Mutational analysis of a minibinder against a Sphingomonas NUDIX hydrolase

The surface covered by the binder, an 81-residue helical protein, spanned a helix, neighbouring strands and loops of a Sphingomonas NUDIX hydrolase, and mixed hydrophobic with charged side chains. All structures and effects reported here were computed from models of the complex, not measured.

Target sequence: MTLQSAAIPYRIDEAGEVAVLLVSSRTQGRWILPKGKIGARMMARRSAEREAFEEAGVLGRIGREPVGSYRQPIGGGTDRGEVLVVHAFALRVTDELDVWQEMHQRQRKWFTIKEALRAVRDPEIKKMIRKFRSYLKQSARSEMPSAAD

Starting binder sequence: NKKELEKFFKLFDSFDIDDRQEIRKFLKLFKLLFKALGTTDQKKFLKEFKKKTKKSDKTSKEWFVDYLKSLYKFLLKKKKQ

Here is the predicted structure of the unmutated complex.
Amino acid sequence: MTLQSAAIPYRIDEAGEVAVLLVSSRTQGRWILPKGKIGARMMARRSAEREAFEEAGVLGRIGREPVGSYRQPIGGGTDRGEVLVVHAFALRVTDELDVWQEMHQRQRKWFTIKEALRAVRDPEIKKMIRKFRSYLKQSARSEMPSAAD
Amino acid sequence: NKKELEKFFKLFDSFDIDDRQEIRKFLKLFKLLFKALGTTDQKKFLKEFKKKTKKSDKTSKEWFVDYLKSLYKFLLKKKKQ
């Protein structure tokens, strides 16, 4: 079992609409989350933050706890039940770089949640985006008391 | 161009990583200076930065500082012709 971490870079506009930033995969051009291997002696959330910086060219505030995890098969060669487990962390974007490490290998694009669910082909990443939507609602819920009481 | 490079050095000398206004000013200037480089120099800079090995527990702001330091060193080399 191989461990990786991903960032879910996001912003919330003035109307409260949530958007996520996706990057294209290097070979197939599919929309994915920025992700990579967790370095030795590196926290998963710091690795996710690094991948967002390098792959998507963003700065932000990374969450302390993951939103969840998703699995991906290890592609190419012989796949004998080997899977990547990817821990995903919410990253609230504060700044976007116009020049970043992988700008020539990857595209990046902002999607609303609905757009992201349509654009992403990988069902595991779709599930993560749905988890992320729920994660944000739970975080906002504590600030909206029930009117029924 | 030479005026924009001088602005970069002045901002770098007074740079405060905890000041969001200074980060944004530096990002704008960085964009202008980087775009003024030819494609070869842009690729060379990104290749040199990519060679760095990161095994420490760094925040996004700390990674940004490393990026700025690398650009500063690269621009000093260009200033020497």
């Amino acid at each position: 079992m191989t461990l990786q971490s991903a960032a879910i870079p996001y912003r919330i506009d003035e109307a409260g609409e949530v958007a996520v930033l996706l990057v294209s995969s290097r070979t197939q051009g599919r929309w994915i989350l920025p992700k990579g291997k967790i370095g030795a002696r590196m926290m998963a959330r710091r690795s996710a933050e690094r991948e967002a910086f390098e792959e998507a060219g963003v700065l932000g505030r990374i969450g302390r706890e993951p939103v969840g995890s998703y699995r991906q098969p290890i592609g190419g060669g012989t796949d004998r039940g080997e899977v990547l487990v990817v821990h995903a962390f919410a990253l609230r974007v504060t700044d976007e770089l116009d020049v970043w490490q992988e700008m020539h290998q990857r595209q990046r694009k902002w999607f609303t949640i609905k757009e992201a669910l349509r654009a992403v082909r990988d069902p595991e990443i779709k599930k993560m985006i749905r988890k992320f939507r729920s994660y944000l609602k739970q975080s906002a819920r504590s600030e909206m008391p029930s009117a029924a009481d | 161009n030479k005026k924009e490079l001088e602005k970069f050095f002045k901002l770098f000398d007074s740079f405060d990583i905890d000041d969001r206004q200074e980060i944004r000013k530096f990002l704008k200037l960085f964009k202008l200076l980087f775009k003024a480089l030819g494609t070869t120099d842009q690729k060379k800079f990104l290749k040199e930065f990519k060679k760095k090995t990161k095994k420490s527990d760094k925040t996004s702001k700390e990674w940004f500082v490393d990026y700025l330091k690398s650009l500063y060193k690269f621009l000093l080399k260009k200033k020497k012709q």

Initially, binder helix 2 lay along target Thr94 to Val99, helix 3 reached target Phe53 and Gln101, and helix 4 rested against target Glu49, Phe53, Leu59 and Leu97. Each variant carried mutations in the binder and was compared with the baseline, the best design up to that point.

1. Lys50Arg, in helix 3, was predicted to strengthen binding. Both side chains lay against target Gln101, but only the lysine came close to the like-charged target Arg26, so reduced repulsion may have contributed. The variant became the baseline.

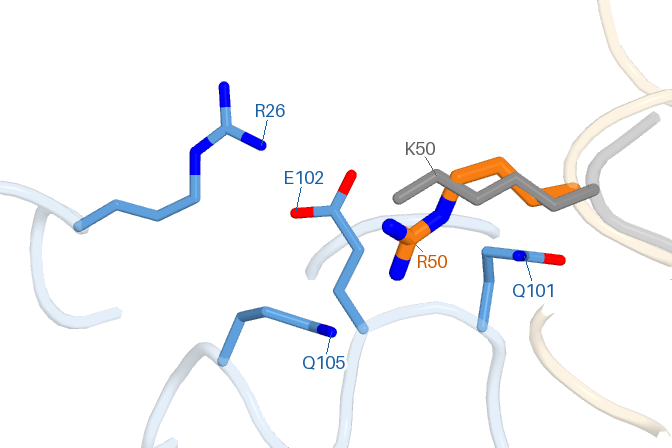
Lys50Arg beside target Arg26 and Gln101, with the old side chain in gray, the new in orange and target residues in blue. These views use one predicted model apiece and draw its polar contacts as dashes; the text counts only contacts that most of the models share.

2. Leu46Phe, also in helix 3, decreased predicted affinity and was discarded. The leucine's backbone had hydrogen-bonded to target Gln101. The variant could not be placed reliably on the target, leaving the ring's contacts unknown.

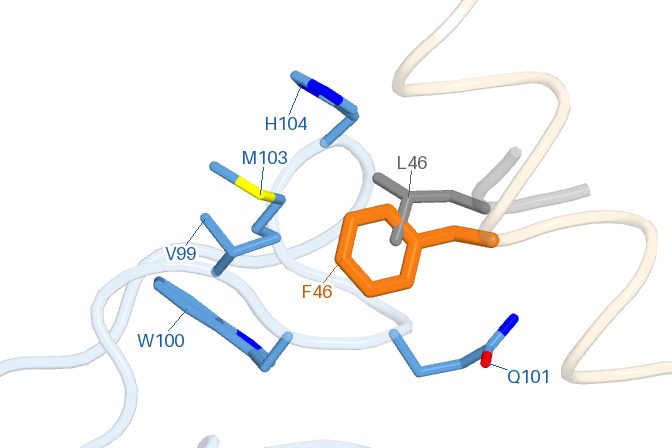
Leu46Phe laid onto the earlier pose, near target Trp100 and Gln101.

3. Arg50Glu was predicted to destabilize the complex and was not retained. Glutamate still touched target Gln101, but the backbone hydrogen bond from binder Leu46 to that residue disappeared. A negative charge may be unwelcome near target Glu102.

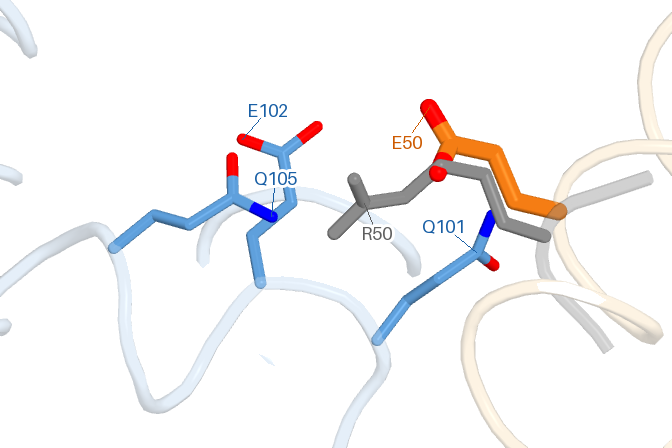
Arg50Glu with target Gln101, Glu102 and Gln105.

4. Arg20Tyr, Phe34Val and Thr53Asn together were predicted to weaken binding, and the baseline stood. Binder Phe34 had covered target Val99 and binder Thr53 had hydrogen-bonded to target Glu54, while Arg20 had no consistent partner. Without a dependable pose for the variant, the cause remained unresolved.

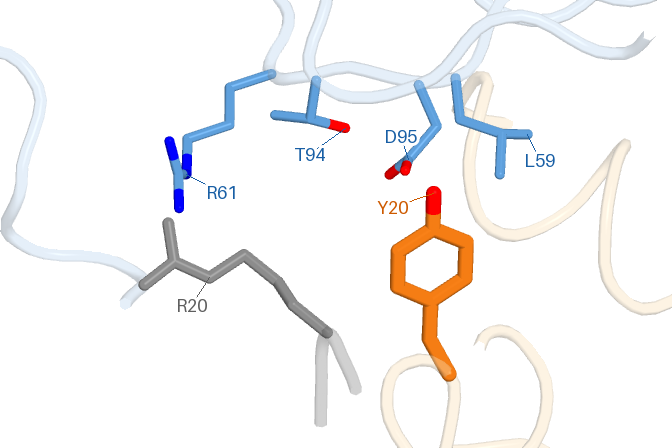
Arg20Tyr laid onto the earlier pose, near target Thr94 and Asp95.

5. Leu27Asn, in helix 2, increased predicted affinity and was adopted. Leucine had rested on target Asp95 and Leu97; asparagine kept the Leu97 contact and hydrogen-bonded to the backbone of target Glu96 and Asp98. Pairing a short amide with exposed backbone apparently outweighed the loss of salt bridges from binder Arg24 and Lys31.

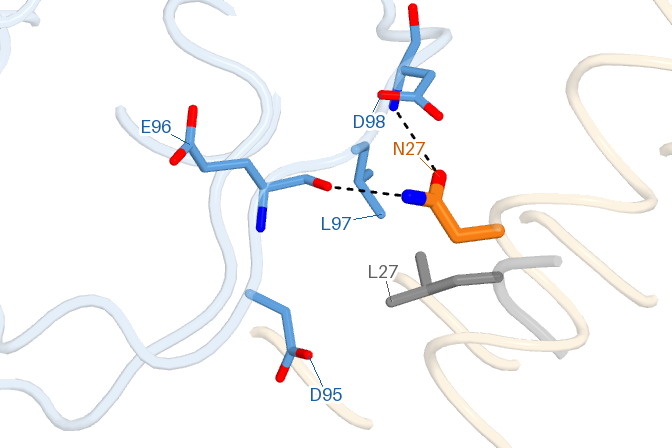
Leu27Asn with target Asp95 through Asp98.

6. Thr39Lys, Leu46Phe and Trp63Leu were jointly predicted to stabilize the complex, and all entered the baseline. Binder Phe46 lay against target Trp100 and Gln101, replacing a backbone hydrogen bond with packing. Binder Leu63 kept the tryptophan's contacts with target Arg50 and Phe53, and position 39 stayed clear of the target. Since Leu46Phe alone had been unfavorable in variant 2, its effect may depend on the accompanying mutations or on Asn27.

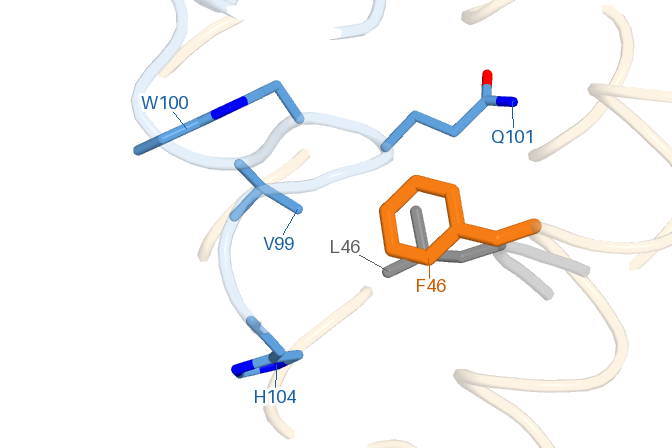
Leu46Phe with target Val99, Trp100 and Gln101.

7. Arg20Ala, in helix 2, left predicted affinity essentially unchanged and was not kept. Alanine gave up a hydrogen bond to the backbone of target Thr94 and a salt bridge with target Asp95. These contacts seemed to contribute little, as is common for pairs exposed to water.

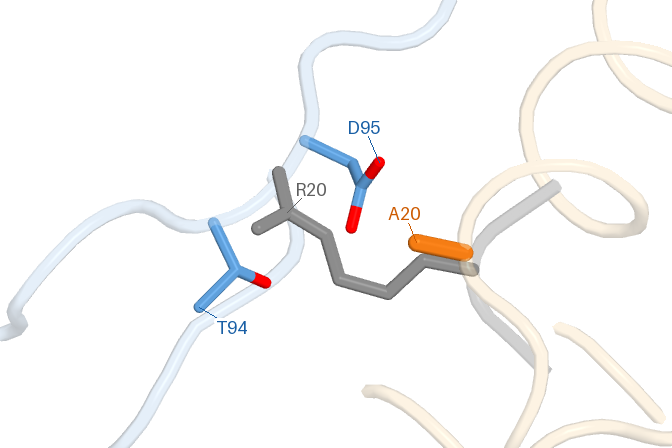
Arg20Ala beside target Thr94 and Asp95.

8. Ile23Lys, Asn27Ser and Phe34Val, all in helix 2, were predicted to weaken binding greatly and were rejected. Binder Lys23 gained a salt bridge with target Asp95, but the shorter Ser27 lost the asparagine's backbone hydrogen bonds, and Val34 offered target Val99 a smaller surface. Either loss could have contributed.

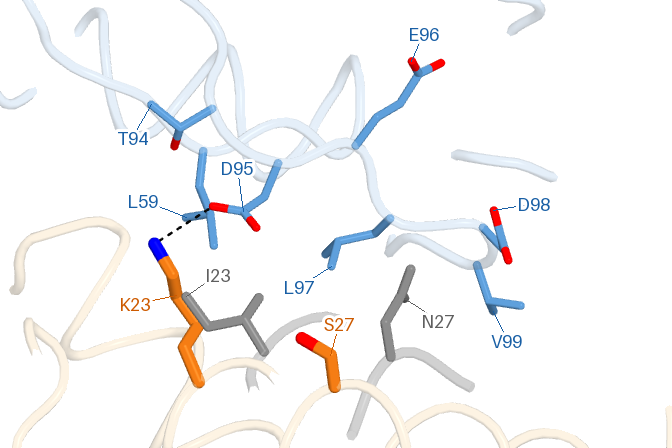
Asn27Ser and Ile23Lys with target Asp95 through Val99.

9. With Arg20Asn, Asn27Tyr and Ser56Tyr, predicted affinity fell sharply, leaving the baseline in place. Binder Tyr27 hydrogen-bonded to the backbone of target Asp98 and Val99 but not Glu96, and binder Ile23 and Phe30 lost their packing, suggesting that the ring displaced its neighbours. Binder Asn20 lost the arginine's contacts, and loop position 56 remained marginal.

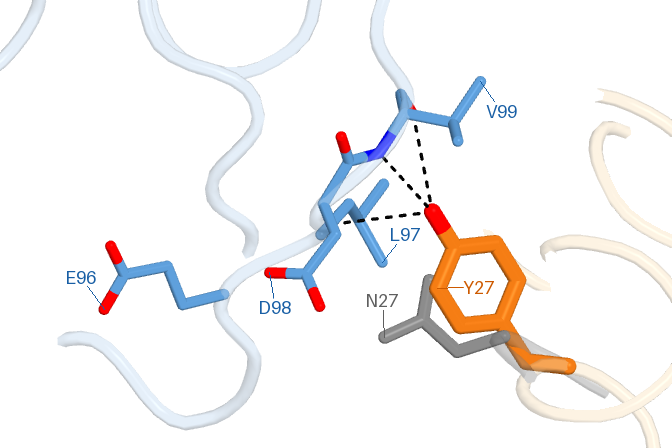
Asn27Tyr with target Glu96 through Val99.

10. Phe34Arg was predicted to destabilize the complex severely and was dropped. Arginine still reached target Val99, although binder Lys31 no longer did. A flexible, charged side chain was probably a poor substitute for a hydrophobic ring over the valine.

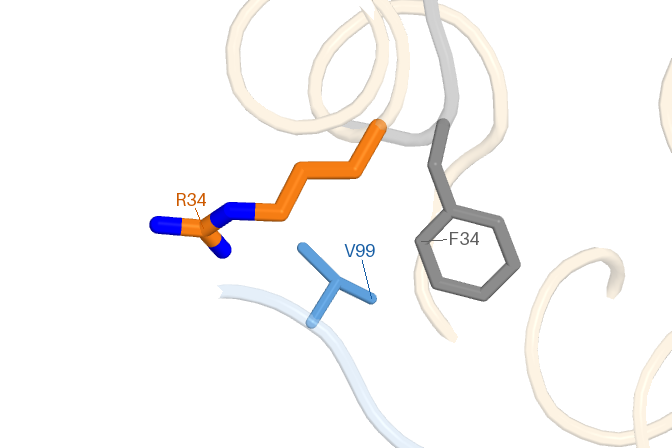
Phe34Arg against target Val99.

11. Asn27Tyr, Lys58Tyr and Ser60Arg caused a large decrease in predicted affinity and were not carried forward. Binder Ser60, in helix 4, had hydrogen-bonded to target Glu49 and the backbone of target Gly60. The binder shifted, and all three new side chains only grazed the target. Arginine may have been too large for the serine's site, although Asn27 was lost as well.

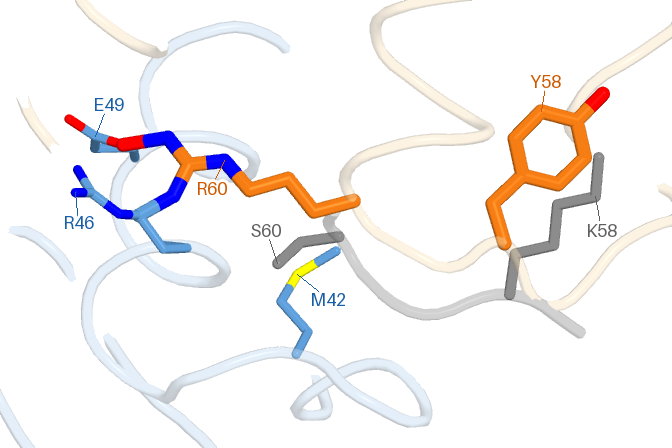
Ser60Arg and Lys58Tyr near target Met42, Arg46 and Glu49, with the old binder laid onto the new pose.

12. Phe34Tyr, Phe46Ile and Phe64Ala were predicted to weaken binding substantially, and none was kept. Binder Tyr34 still covered target Val99, but Ile46 lost target Trp100, and Ala64, in helix 4, lost target Leu97. Reduced hydrophobic contact was a plausible cause, though no single mutation was isolated.

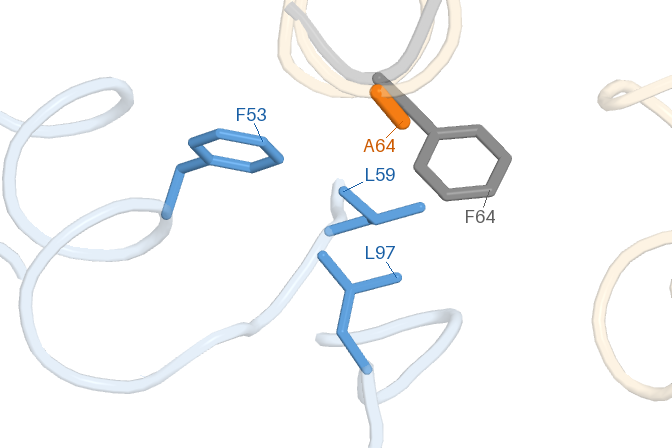
Phe64Ala with target Phe53, Leu59 and Leu97.

13. Predicted affinity decreased with Arg20Gln, Asn27Ile and Ser60Ala, which were set aside. Binder Gln20 hydrogen-bonded to target Asp95. Binder Ile27 and Ala60 still touched the target but lost their hydrogen bonds, which suggested that packing alone could not replace polar pairing at one or both sites.

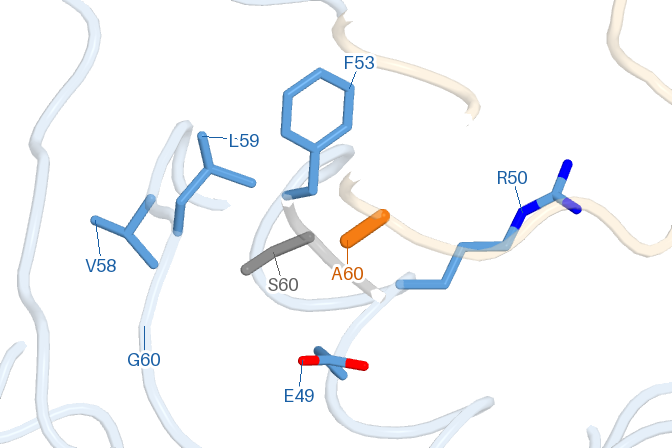
Ser60Ala with target Glu49, Phe53, Leu59 and Gly60.

14. Phe34Ala was predicted to destabilize the complex markedly and was discarded. Alanine remained in contact with target Val99, but a methyl group buries far less surface than a ring. Together with variant 10, this implied that the position needed both bulk and hydrophobicity.

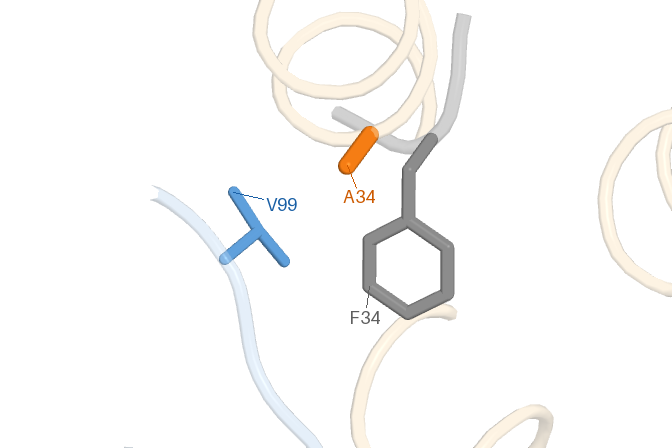
Phe34Ala against target Val99.

15. Arg20Asn, Lys54Val and Thr59Arg lowered predicted affinity, so the baseline was retained. Binder Arg59, in the loop before helix 4, approached target Arg46 and probably introduced repulsion. Binder Asn20 also lost the arginine's polar contacts, while position 54 stayed peripheral.

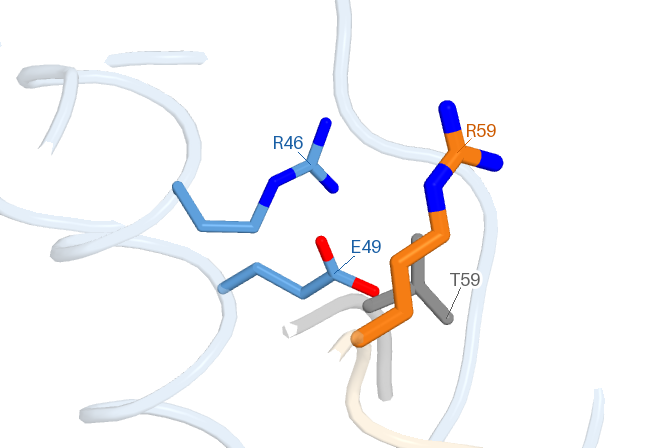
Thr59Arg near target Arg46 and Glu49.

16. Phe64Leu was predicted to weaken binding considerably and was rejected. Phenylalanine had spanned target Leu59 and Leu97, whereas leucine, like alanine in variant 12, reached only Leu59. Hydrophobicity seemed insufficient without the ring's reach.

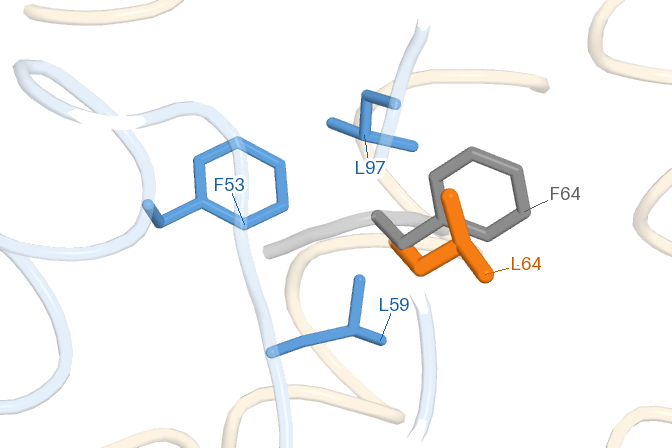
Phe64Leu with target Phe53, Leu59 and Leu97.

17. Phe26Met, Lys52Glu and Tyr72Lys were predicted to strengthen binding and formed the new baseline. None of these positions, in helices 2, 3 and 4 respectively, consistently touched the target before or after. Binder Phe49 gained contact with target Gln101 as binder Arg50 lost it, and binder Thr53 hydrogen-bonded to target Arg50. The effect was presumably indirect.

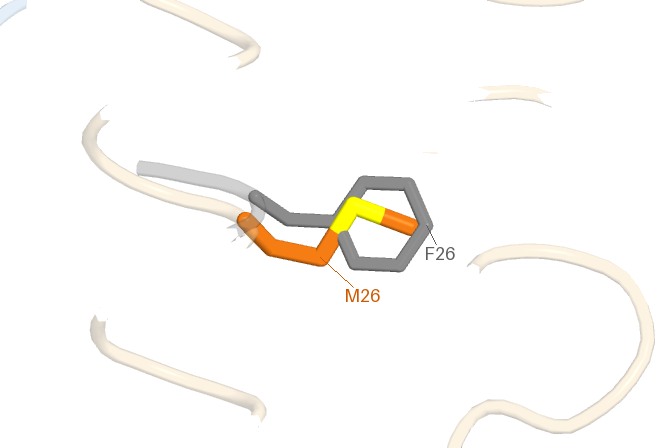
Phe26Met, with no target residue close enough to be drawn.

18. Glu4Lys, Lys25Leu and Arg50Ala made no appreciable difference to predicted affinity and were not adopted. The first two lay away from the interface, and binder Arg50 by then only brushed target Gln101, as did alanine. The arginine thus appeared dispensable in this background.

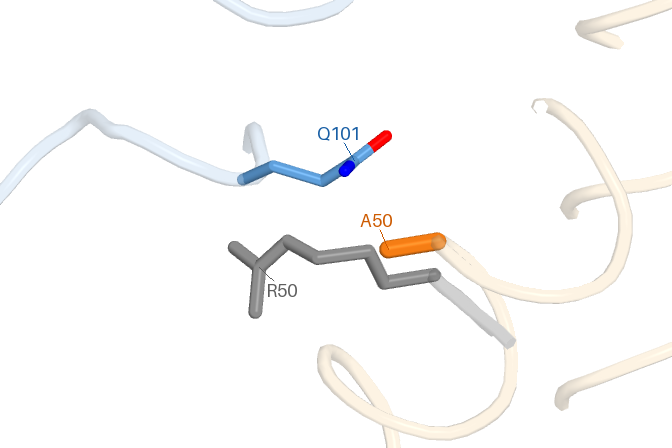
Arg50Ala near target Gln101.

19. Ser60Ile was predicted to destabilize the complex and was not kept. Isoleucine added packing against target Arg50 and Phe53 and preserved its backbone hydrogen bond to target Glu49, but lost the hydroxyl's bonds to target Glu49 and Gly60. The binder shifted, suggesting that this site suited a small polar residue.

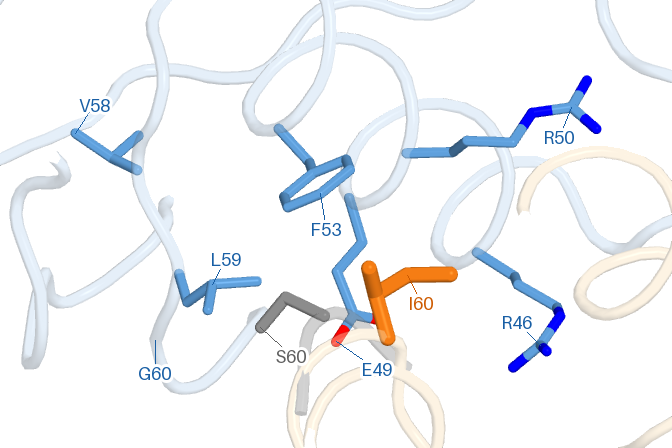
Ser60Ile with target Glu49, Arg50, Phe53 and Gly60.

Variant 17 was the best design overall, with a confidently modelled interface and far higher predicted affinity than the starting binder. It carried Phe26Met, Leu27Asn, Thr39Lys, Leu46Phe, Lys50Arg, Lys52Glu, Trp63Leu and Tyr72Lys.

Final binder sequence: NKKELEKFFKLFDSFDIDDRQEIRKMNKLFKLLFKALGKTDQKKFFKEFRKETKKSDKTSKELFVDYLKSLKKFLLKKKKQ

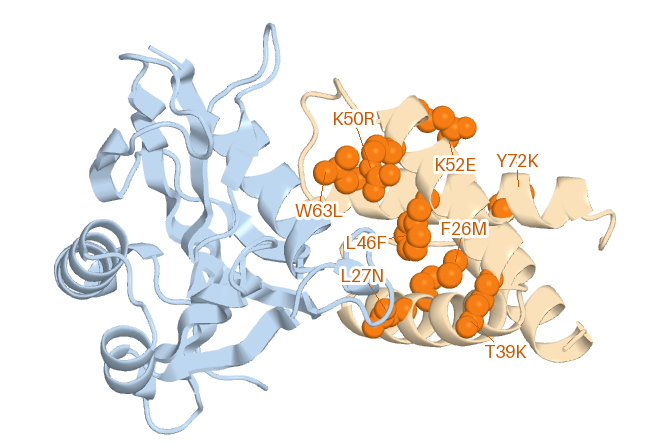
The final complex, with the target in pale blue, the binder in pale orange and side chains differing from the start as orange spheres.

Against this target, the predictions favored large hydrophobic rings at binder position 34, over target Val99, and at position 64, bridging target Leu59 and Leu97. They also favored small hydrogen-bonding side chains at two sites: asparagine at binder position 27 for the backbone of target Glu96 and Asp98, and serine at position 60 for target Glu49 and Gly60. Binder Phe46 and Leu63 were supported only in combination, and Phe30, Phe49 and Tyr67 added packing but were never varied. The salt bridge from binder Arg20 appeared expendable. The predictions argued against shrinking either key ring, placing charge over target Val99, enlarging binder position 60 or making position 50 acidic and, less certainly, against bulk at position 27 or a positive charge beside target Arg46.